# Reading a nanobody interface, substitution by substitution

The target is an ABM domain-containing protein from Flavobacteriales.

Target sequence: MKKILMTTILIFIIALYSCDSNSSKNISDSVFHNNELISMVYMKSNNKTEKEIDDFSDYYQKRMNELEPNVLSWKFFKSQNGQITLLERYIDEAAIFNHIENVSEGKPMEQDFIKFLDHFLIDSIEYYGKTSQDFKDTIETFGFPISYKELISGFSK

Starting nanobody, numbered sequentially along the chain: EVQLVESGGGTVQPGGSLRLSCEVSGTDFDKSAMGWDRQAPGKQRELVATILTNDATFYADSVKGRFAISRDKDKNTVYLEMNNLKPEDTAVYYCDVISSDEATGRRIQSWGQGTQVTVSS

In silico complex, binder last:
Amino acid sequence: MKKILMTTILIFIIALYSCDSNSSKNISDSVFHNNELISMVYMKSNNKTEKEIDDFSDYYQKRMNELEPNVLSWKFFKSQNGQITLLERYIDEAAIFNHIENVSEGKPMEQDFIKFLDHFLIDSIEYYGKTSQDFKDTIETFGFPISYKELISGFSK
Amino acid sequence: EVQLVESGGGTVQPGGSLRLSCEVSGTDFDKSAMGWDRQAPGKQRELVATILTNDATFYADSVKGRFAISRDKDKNTVYLEMNNLKPEDTAVYYCDVISSDEATGRRIQSWGQGTQVTVSS
């Protein structure tokens, strides 16, 4: 059942992604992504040392950069109290669904994701941007505390 | 408070099988993520299998295809079926549970006392 759900998500992601072939060539449109999603992931160490967290964070962001071209940013931050914050930027929802696929069974980042869970205990997630009900239904199955915030206004350079 | 009671460890020959069990109480079983960690002598504890609240499962490469994590919500029990055991699987195995305090929103990880698995000829 779980594998069928992940396969169904993959099919939806492919169909949605294929509709972008006729994108506008306006330079300002290429910098400001109307459907951008920002994720703030609040975490703590899962019984790892600060060095282990630093080393793994560096490894993981490099893997994301190499394997997921529609992920715009992936940054780990730490505070003096030990909280770890991960800032993720995605060009759109399809990019998040592609990330979910890449960590699935048999996909390139499957082992990276279990190591992520071995290093980090996720406390909560905040999403910034316009989210569909399909996205909310999918992400909420993972059981993390989630909040959603819609864009009022902004710019990108 | 979360209570975890592990059982099912023991000594087996290479190629043998064991089933570990972990009975969970003191938390909402259905809303908790669960896993099995192991620690061999002189090595760091590693997560070897996990089952998320949506029943998605993930396995360390060293055990994938040989180990299977599952849970029985009626018995509040999480299992690790271990097949084709190898000497390198020798370790203390710990059940872990990640739950949330609804009042505070904090995520809390709990471990059991561990159960020894020894694979030797």

Every structure and binding outcome here comes from computational prediction, not measurement.

## Round 1: T53V

In the binder's CDR2, T53 hydrogen-bonds to the backbone of target T141, F142 and G143 and rests against G143. How does T53V affect affinity?

Result: Predicted affinity increases, and this variant becomes the reference, the best design so far and the basis for further substitutions. V53 gives up the hydrogen bonds and packs against target F142 and G143. Valine replaces threonine's hydroxyl with a methyl group, so this spot seems to reward nonpolar contact.

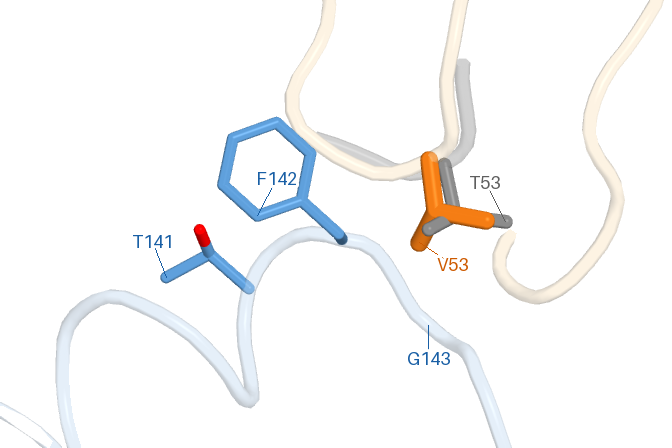
T53V beside target T141, F142 and G143, with the old side chain gray, the new one orange and target residues blue. In every panel, a dashed line is a polar contact in that particular model; the text counts only contacts that most of the models share.

## Round 2: V53S, I98L and S100W

Binder V53 lies against target F142 and G143. In CDR3, I98 contacts target L121 and S100 grazes P145. Should V53S with I98L and S100W be avoided?

Result: Yes, predicted binding drops sharply, and the reference stays. W100 packs against target P145, but S53 reverts to backbone hydrogen bonds and L98 only skims L121 and I122. Lost nonpolar packing may outweigh the tryptophan's contribution, though no single substitution can be blamed.

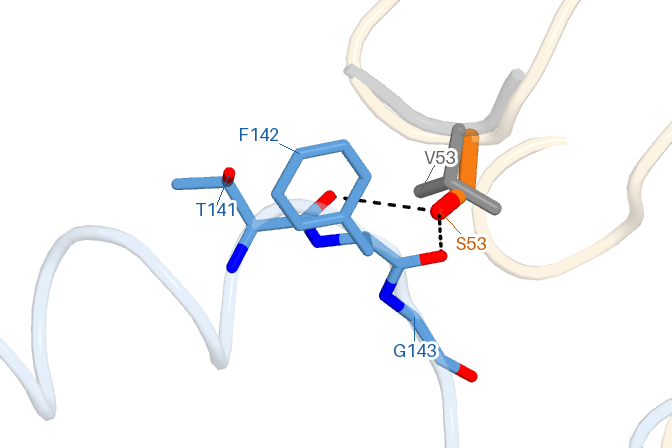
V53S beside target T141, F142 and G143.

## Round 3: Q109R

Q109, in CDR3, lightly touches target N46 and L121. Could Q109R give the binder a tighter hold?

Result: No, the modelled hold is looser, so the reference is kept. R109 packs against target N46 and hydrogen-bonds to the L117 backbone. Meanwhile, binder R45 loses both a hydrogen bond to the target's N46 backbone and a close approach to the positive K48. These mixed changes do not clearly explain the decline.

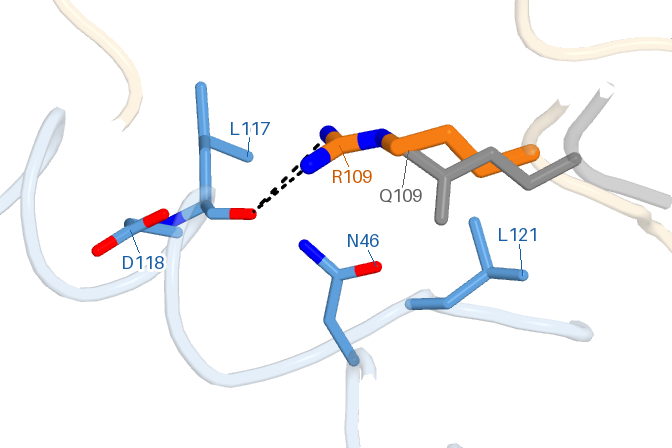
Q109R among target N46, L117, D118 and L121.

## Round 4: N54Q

N54, in CDR2, hydrogen-bonds to target T141 through both backbone and side chain, and nestles against T141 and F142. Does N54Q improve complementarity?

Result: No, predicted binding worsens greatly, and N54 stays. The variant cannot be placed reliably on the target, so its contacts are unknown. Glutamine carries the same amide one carbon farther out, suggesting that the fit depends on precise reach.

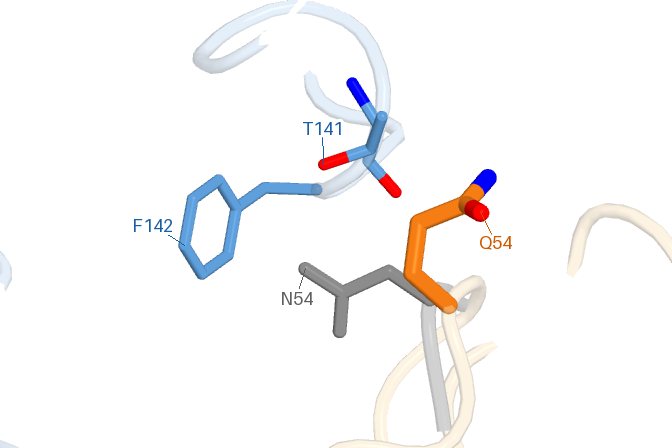
N54Q overlaid on the reference pose, near target T141 and F142.

## Round 5: G105K and R106L

In CDR3, G105 brushes target D123 and P145, while R106 sits near the similarly charged target K44. What do G105K and R106L together do to affinity?

Result: Computed affinity rises, and both enter the reference. K105 still only brushes those neighbors, and L106 makes no lasting target contact. Relief of charge repulsion is a plausible cause, although neither substitution is tested alone. Binder R45 loses the same contacts as in round 3, so their loss need not be harmful.

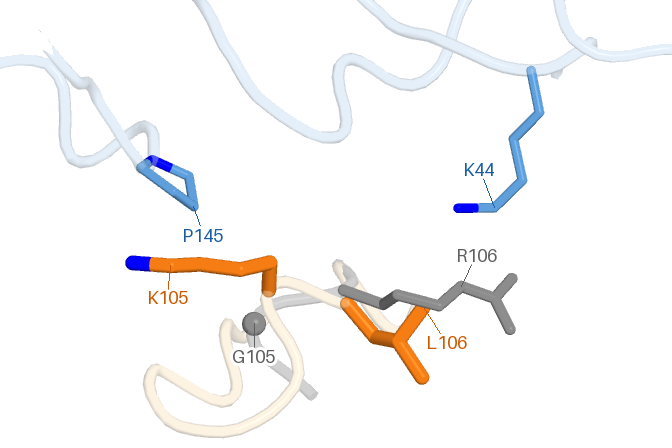
G105K and R106L with target K44 and P145.

## Round 6: V53A and R107P

Binder V53 packs against target F142 and G143. R107, in CDR3, hydrogen-bonds through its backbone to target K44 and through its side chain to the I122 backbone, while lying against D123 and F144. Is V53A with R107P a pair to avoid?

Result: Yes, expected binding falls steeply, and neither is kept. A53 scarcely reaches the target. P107 retains the bond to target K44 and touches I122 and D123, but loses the I122 hydrogen bond. Reduced packing at 53 or a rigid, nonpolar residue at 107 could each contribute.

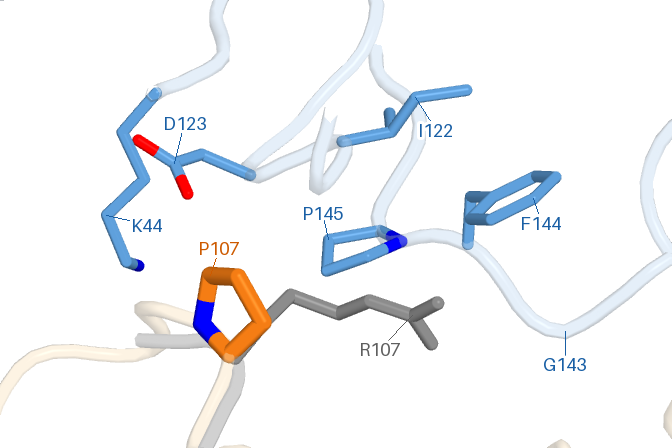
R107P with target K44, I122, D123 and F144.

## Round 7: D30S

D30, in CDR1, has no persistent contact with the target. Could D30S tighten the binder's hold?

Result: No, the predicted hold stays similar, and the reference keeps D30. S30 does not engage the target either, which probably explains why removing the charge matters little.

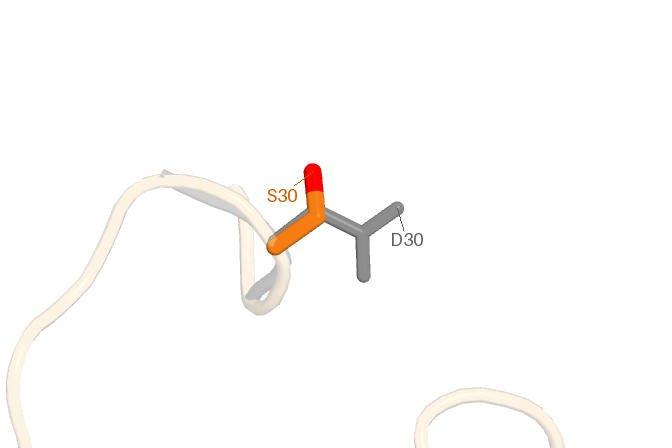
D30S, with no target residue close enough to draw.

## Round 8: T50S and L52F

In CDR2, T50 just reaches target L117, and L52 rests on target F142. Do T50S and L52F make the surfaces fit better?

Result: No, computed binding is much worse, and the reference stands. No dependable bound arrangement emerges. A phenylalanine ring may be too bulky where leucine fits, but the loss of threonine's methyl group could also matter.

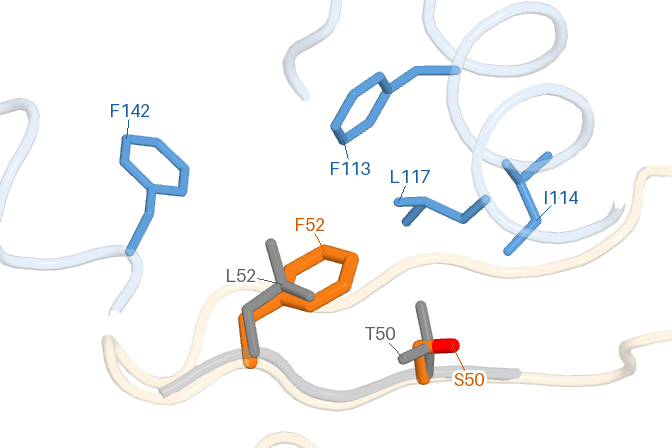
T50S and L52F overlaid on the reference pose, near target F113, I114, L117 and F142.

## Round 9: N54D

Binder N54 still hydrogen-bonds to target T141 and packs against T141 and F142. What effect does N54D have on affinity?

Result: Predicted affinity decreases sharply, with no reliable placement on the target, so N54 remains. Aspartate is about asparagine's size, but is charged and lacks its side-chain hydrogen-bond donor. Together with round 4, this suggests that the site needs both the short reach and the neutral amide.

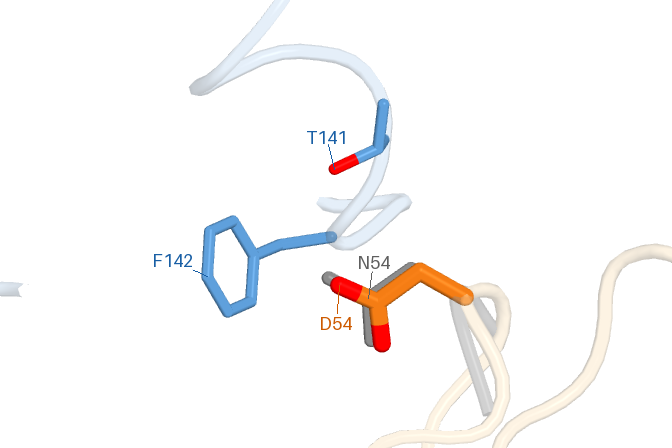
N54D overlaid on the reference pose, near target T141 and F142.

## Round 10: S100R and R107K

Binder S100 skims target G143 and P145, while binder R107 bonds to target K44 and I122 and leans on D123 and F144. Should S100R with R107K be avoided?

Result: Yes, modelled binding drops a long way, and the pair is discarded. R100 packs against target P145. K107 keeps the K44 and D123 contacts but loses those with I122 and F144. Preserving the charge at 107 is apparently not enough here, though S100R may share the blame.

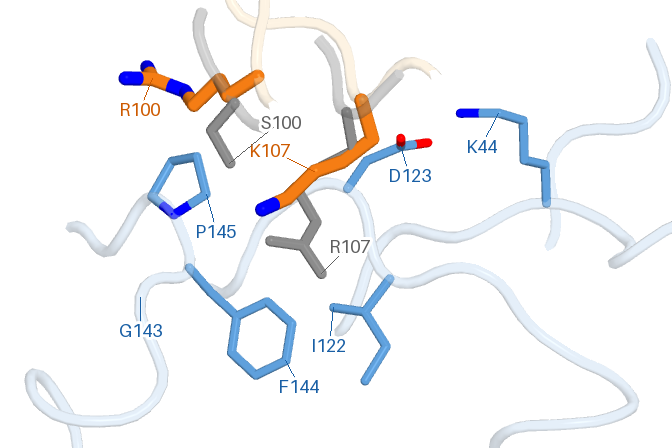
S100R and R107K with target K44, I122, D123, F144 and P145.

## Round 11: L52N, V53A and K105D

Binder L52 and V53 both contact target F142, with V53 also meeting G143. Binder K105 grazes target D123 and P145. Could L52N, V53A and K105D strengthen the hold?

Result: No, the predicted hold is far looser, and the reference is unchanged. The bound position is too uncertain to read contacts from. Stripping nonpolar surface from around target F142 is a likely cost, and D105 might repel target D123, but these effects cannot be separated.

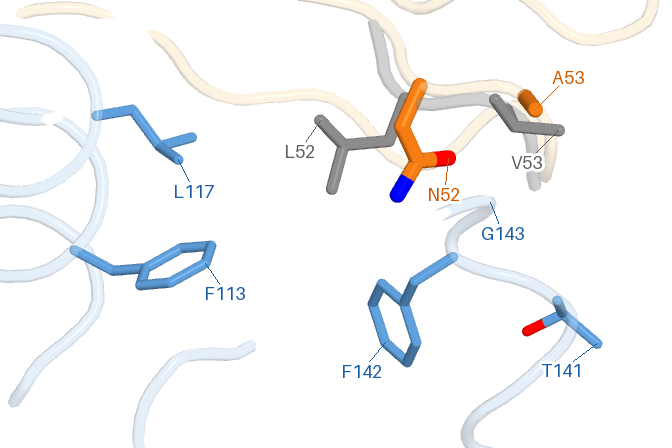
L52N and V53A overlaid on the reference pose, near target F113, L117, T141, F142 and G143.

## Round 12: K105Y

Binder K105 makes only glancing contact with target D123 and P145. Does K105Y improve complementarity?

Result: No, predicted binding worsens, so lysine stays. Y105 brushes only target P145. Losing a weak attraction to the acidic D123 is one possibility, but such light contacts offer no firm explanation.

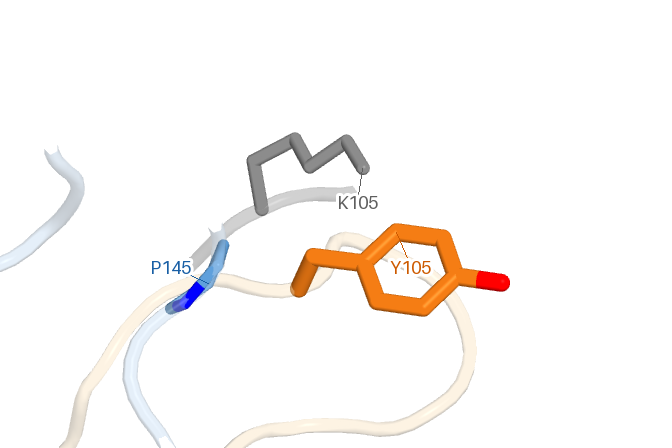
K105Y beside target P145.

## Round 13: Y59S

Y59, in CDR2, uses its backbone to hydrogen-bond to target Q111. How does affinity respond to Y59S?

Result: There is no discernible effect on computed affinity, and the reference retains Y59. S59 makes the same bond, and binder D61 adds a hydrogen bond to target Q111. The swap is probably tolerated because a backbone contact does not require the aromatic ring.

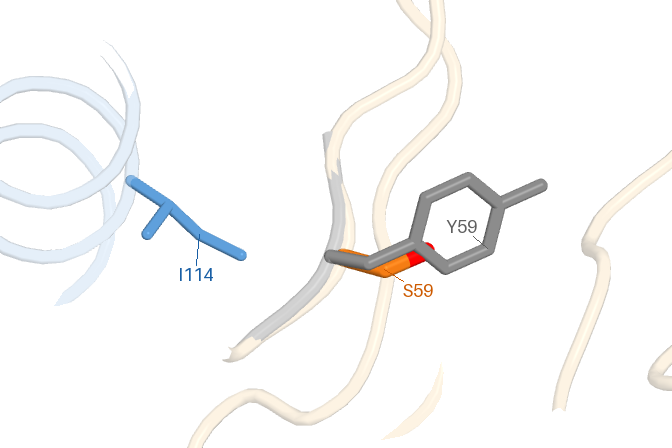
Y59S near target I114, with the earlier binder overlaid on the variant's pose.

## Round 14: R107S

Binder R107 stretches along target D123 and F144, bonding to K44 and the I122 backbone. Should R107S be avoided?

Result: No, it boosts predicted binding and joins the reference. S107 hydrogen-bonds to target K44 and D123 through both backbone and side chain. Nearby, binder K105 now packs against target P145, binder L106 meets target D123, and binder Q109 bonds to target N47.

A small polar residue may let the loop settle closer. Serine also supplies side-chain hydrogen bonds that neither proline nor lysine makes in the earlier variants.

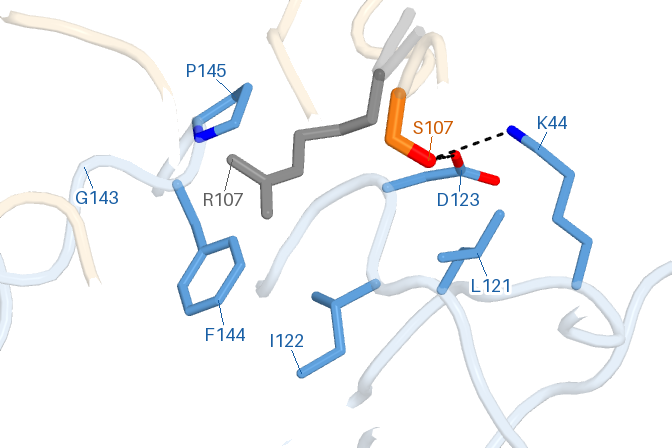
R107S with target K44, L121, I122, D123 and F144.

## Round 15: A56M, F58L and Q109R

In CDR2, A56 has no stable target contact, and F58 lies against target F113 and I114. Binder Q109 now bonds to target N46 and N47 and touches L121. Could A56M, F58L and Q109R give a tighter hold?

Result: Yes, the modelled hold is tighter, and all three enter the reference. M56 reaches target S104 and F142, while L58 keeps F113 and I114 and adds S104 and E110. R109 packs against target N46 and L121 and bonds to the L117 backbone.

The neighbors adjust too. Binder T50 meets target I114, and binder T57 and Y59 engage target E105. The backbone bonds from binder Y59 and D61 to target Q111 disappear, as does binder K105's packing against target P145.

Broader CDR2 packing may explain the gain, but no substitution is isolated. Since Q109R alone lowers predicted binding in round 3, it may either suit these new surroundings or be carried by its partners.

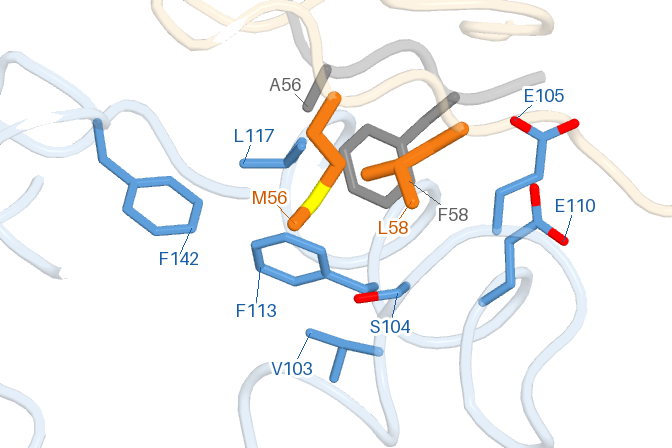
A56M and F58L with target S104, E105, E110, F113 and F142.

## What this target asks of a binder

The best design overall comes from round 15. It carries T53V, A56M, F58L, G105K, R106L, R107S and Q109R, has a confidently modelled interface, and is predicted to bind far better than the starting nanobody.

Final sequence: EVQLVESGGGTVQPGGSLRLSCEVSGTDFDKSAMGWDRQAPGKQRELVATILVNDMTLYADSVKGRFAISRDKDKNTVYLEMNNLKPEDTAVYYCDVISSDEATKLSIRSWGQGTQVTVSS

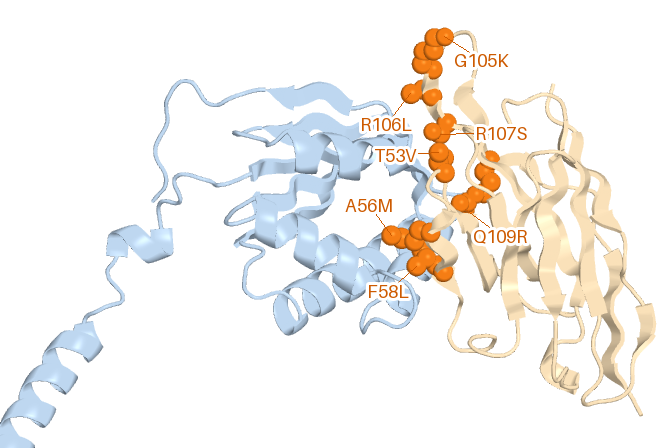
The final complex, with the target pale blue, the binder pale orange and side chains that differ from the start as orange spheres.

The predictions favor nonpolar, nonaromatic side chains around target F142, supplied by binder L52, V53 and M56, with asparagine at 54 bonding to target T141. Binder L47, T50 and L58 cover the helical patch of target F113, I114 and L117, while binder K64 forms salt bridges with target E105 and E110. The roles of L47 and K64 rest on modelled contacts alone.

In CDR3, the predictions favor a small hydrogen-bonding serine at 107 beside target K44 and D123, isoleucine at 98 against target L121, and lysine at 105 paired with an uncharged 106. Serine at 30 or 59 makes little difference where tried.

They argue against lengthening or charging the side chain at 54 and against tyrosine at 105. Less certainly, because the evidence comes from combined substitutions, they also discourage a positive charge at 106, an aromatic or polar replacement for L52, and anything smaller than valine at 53.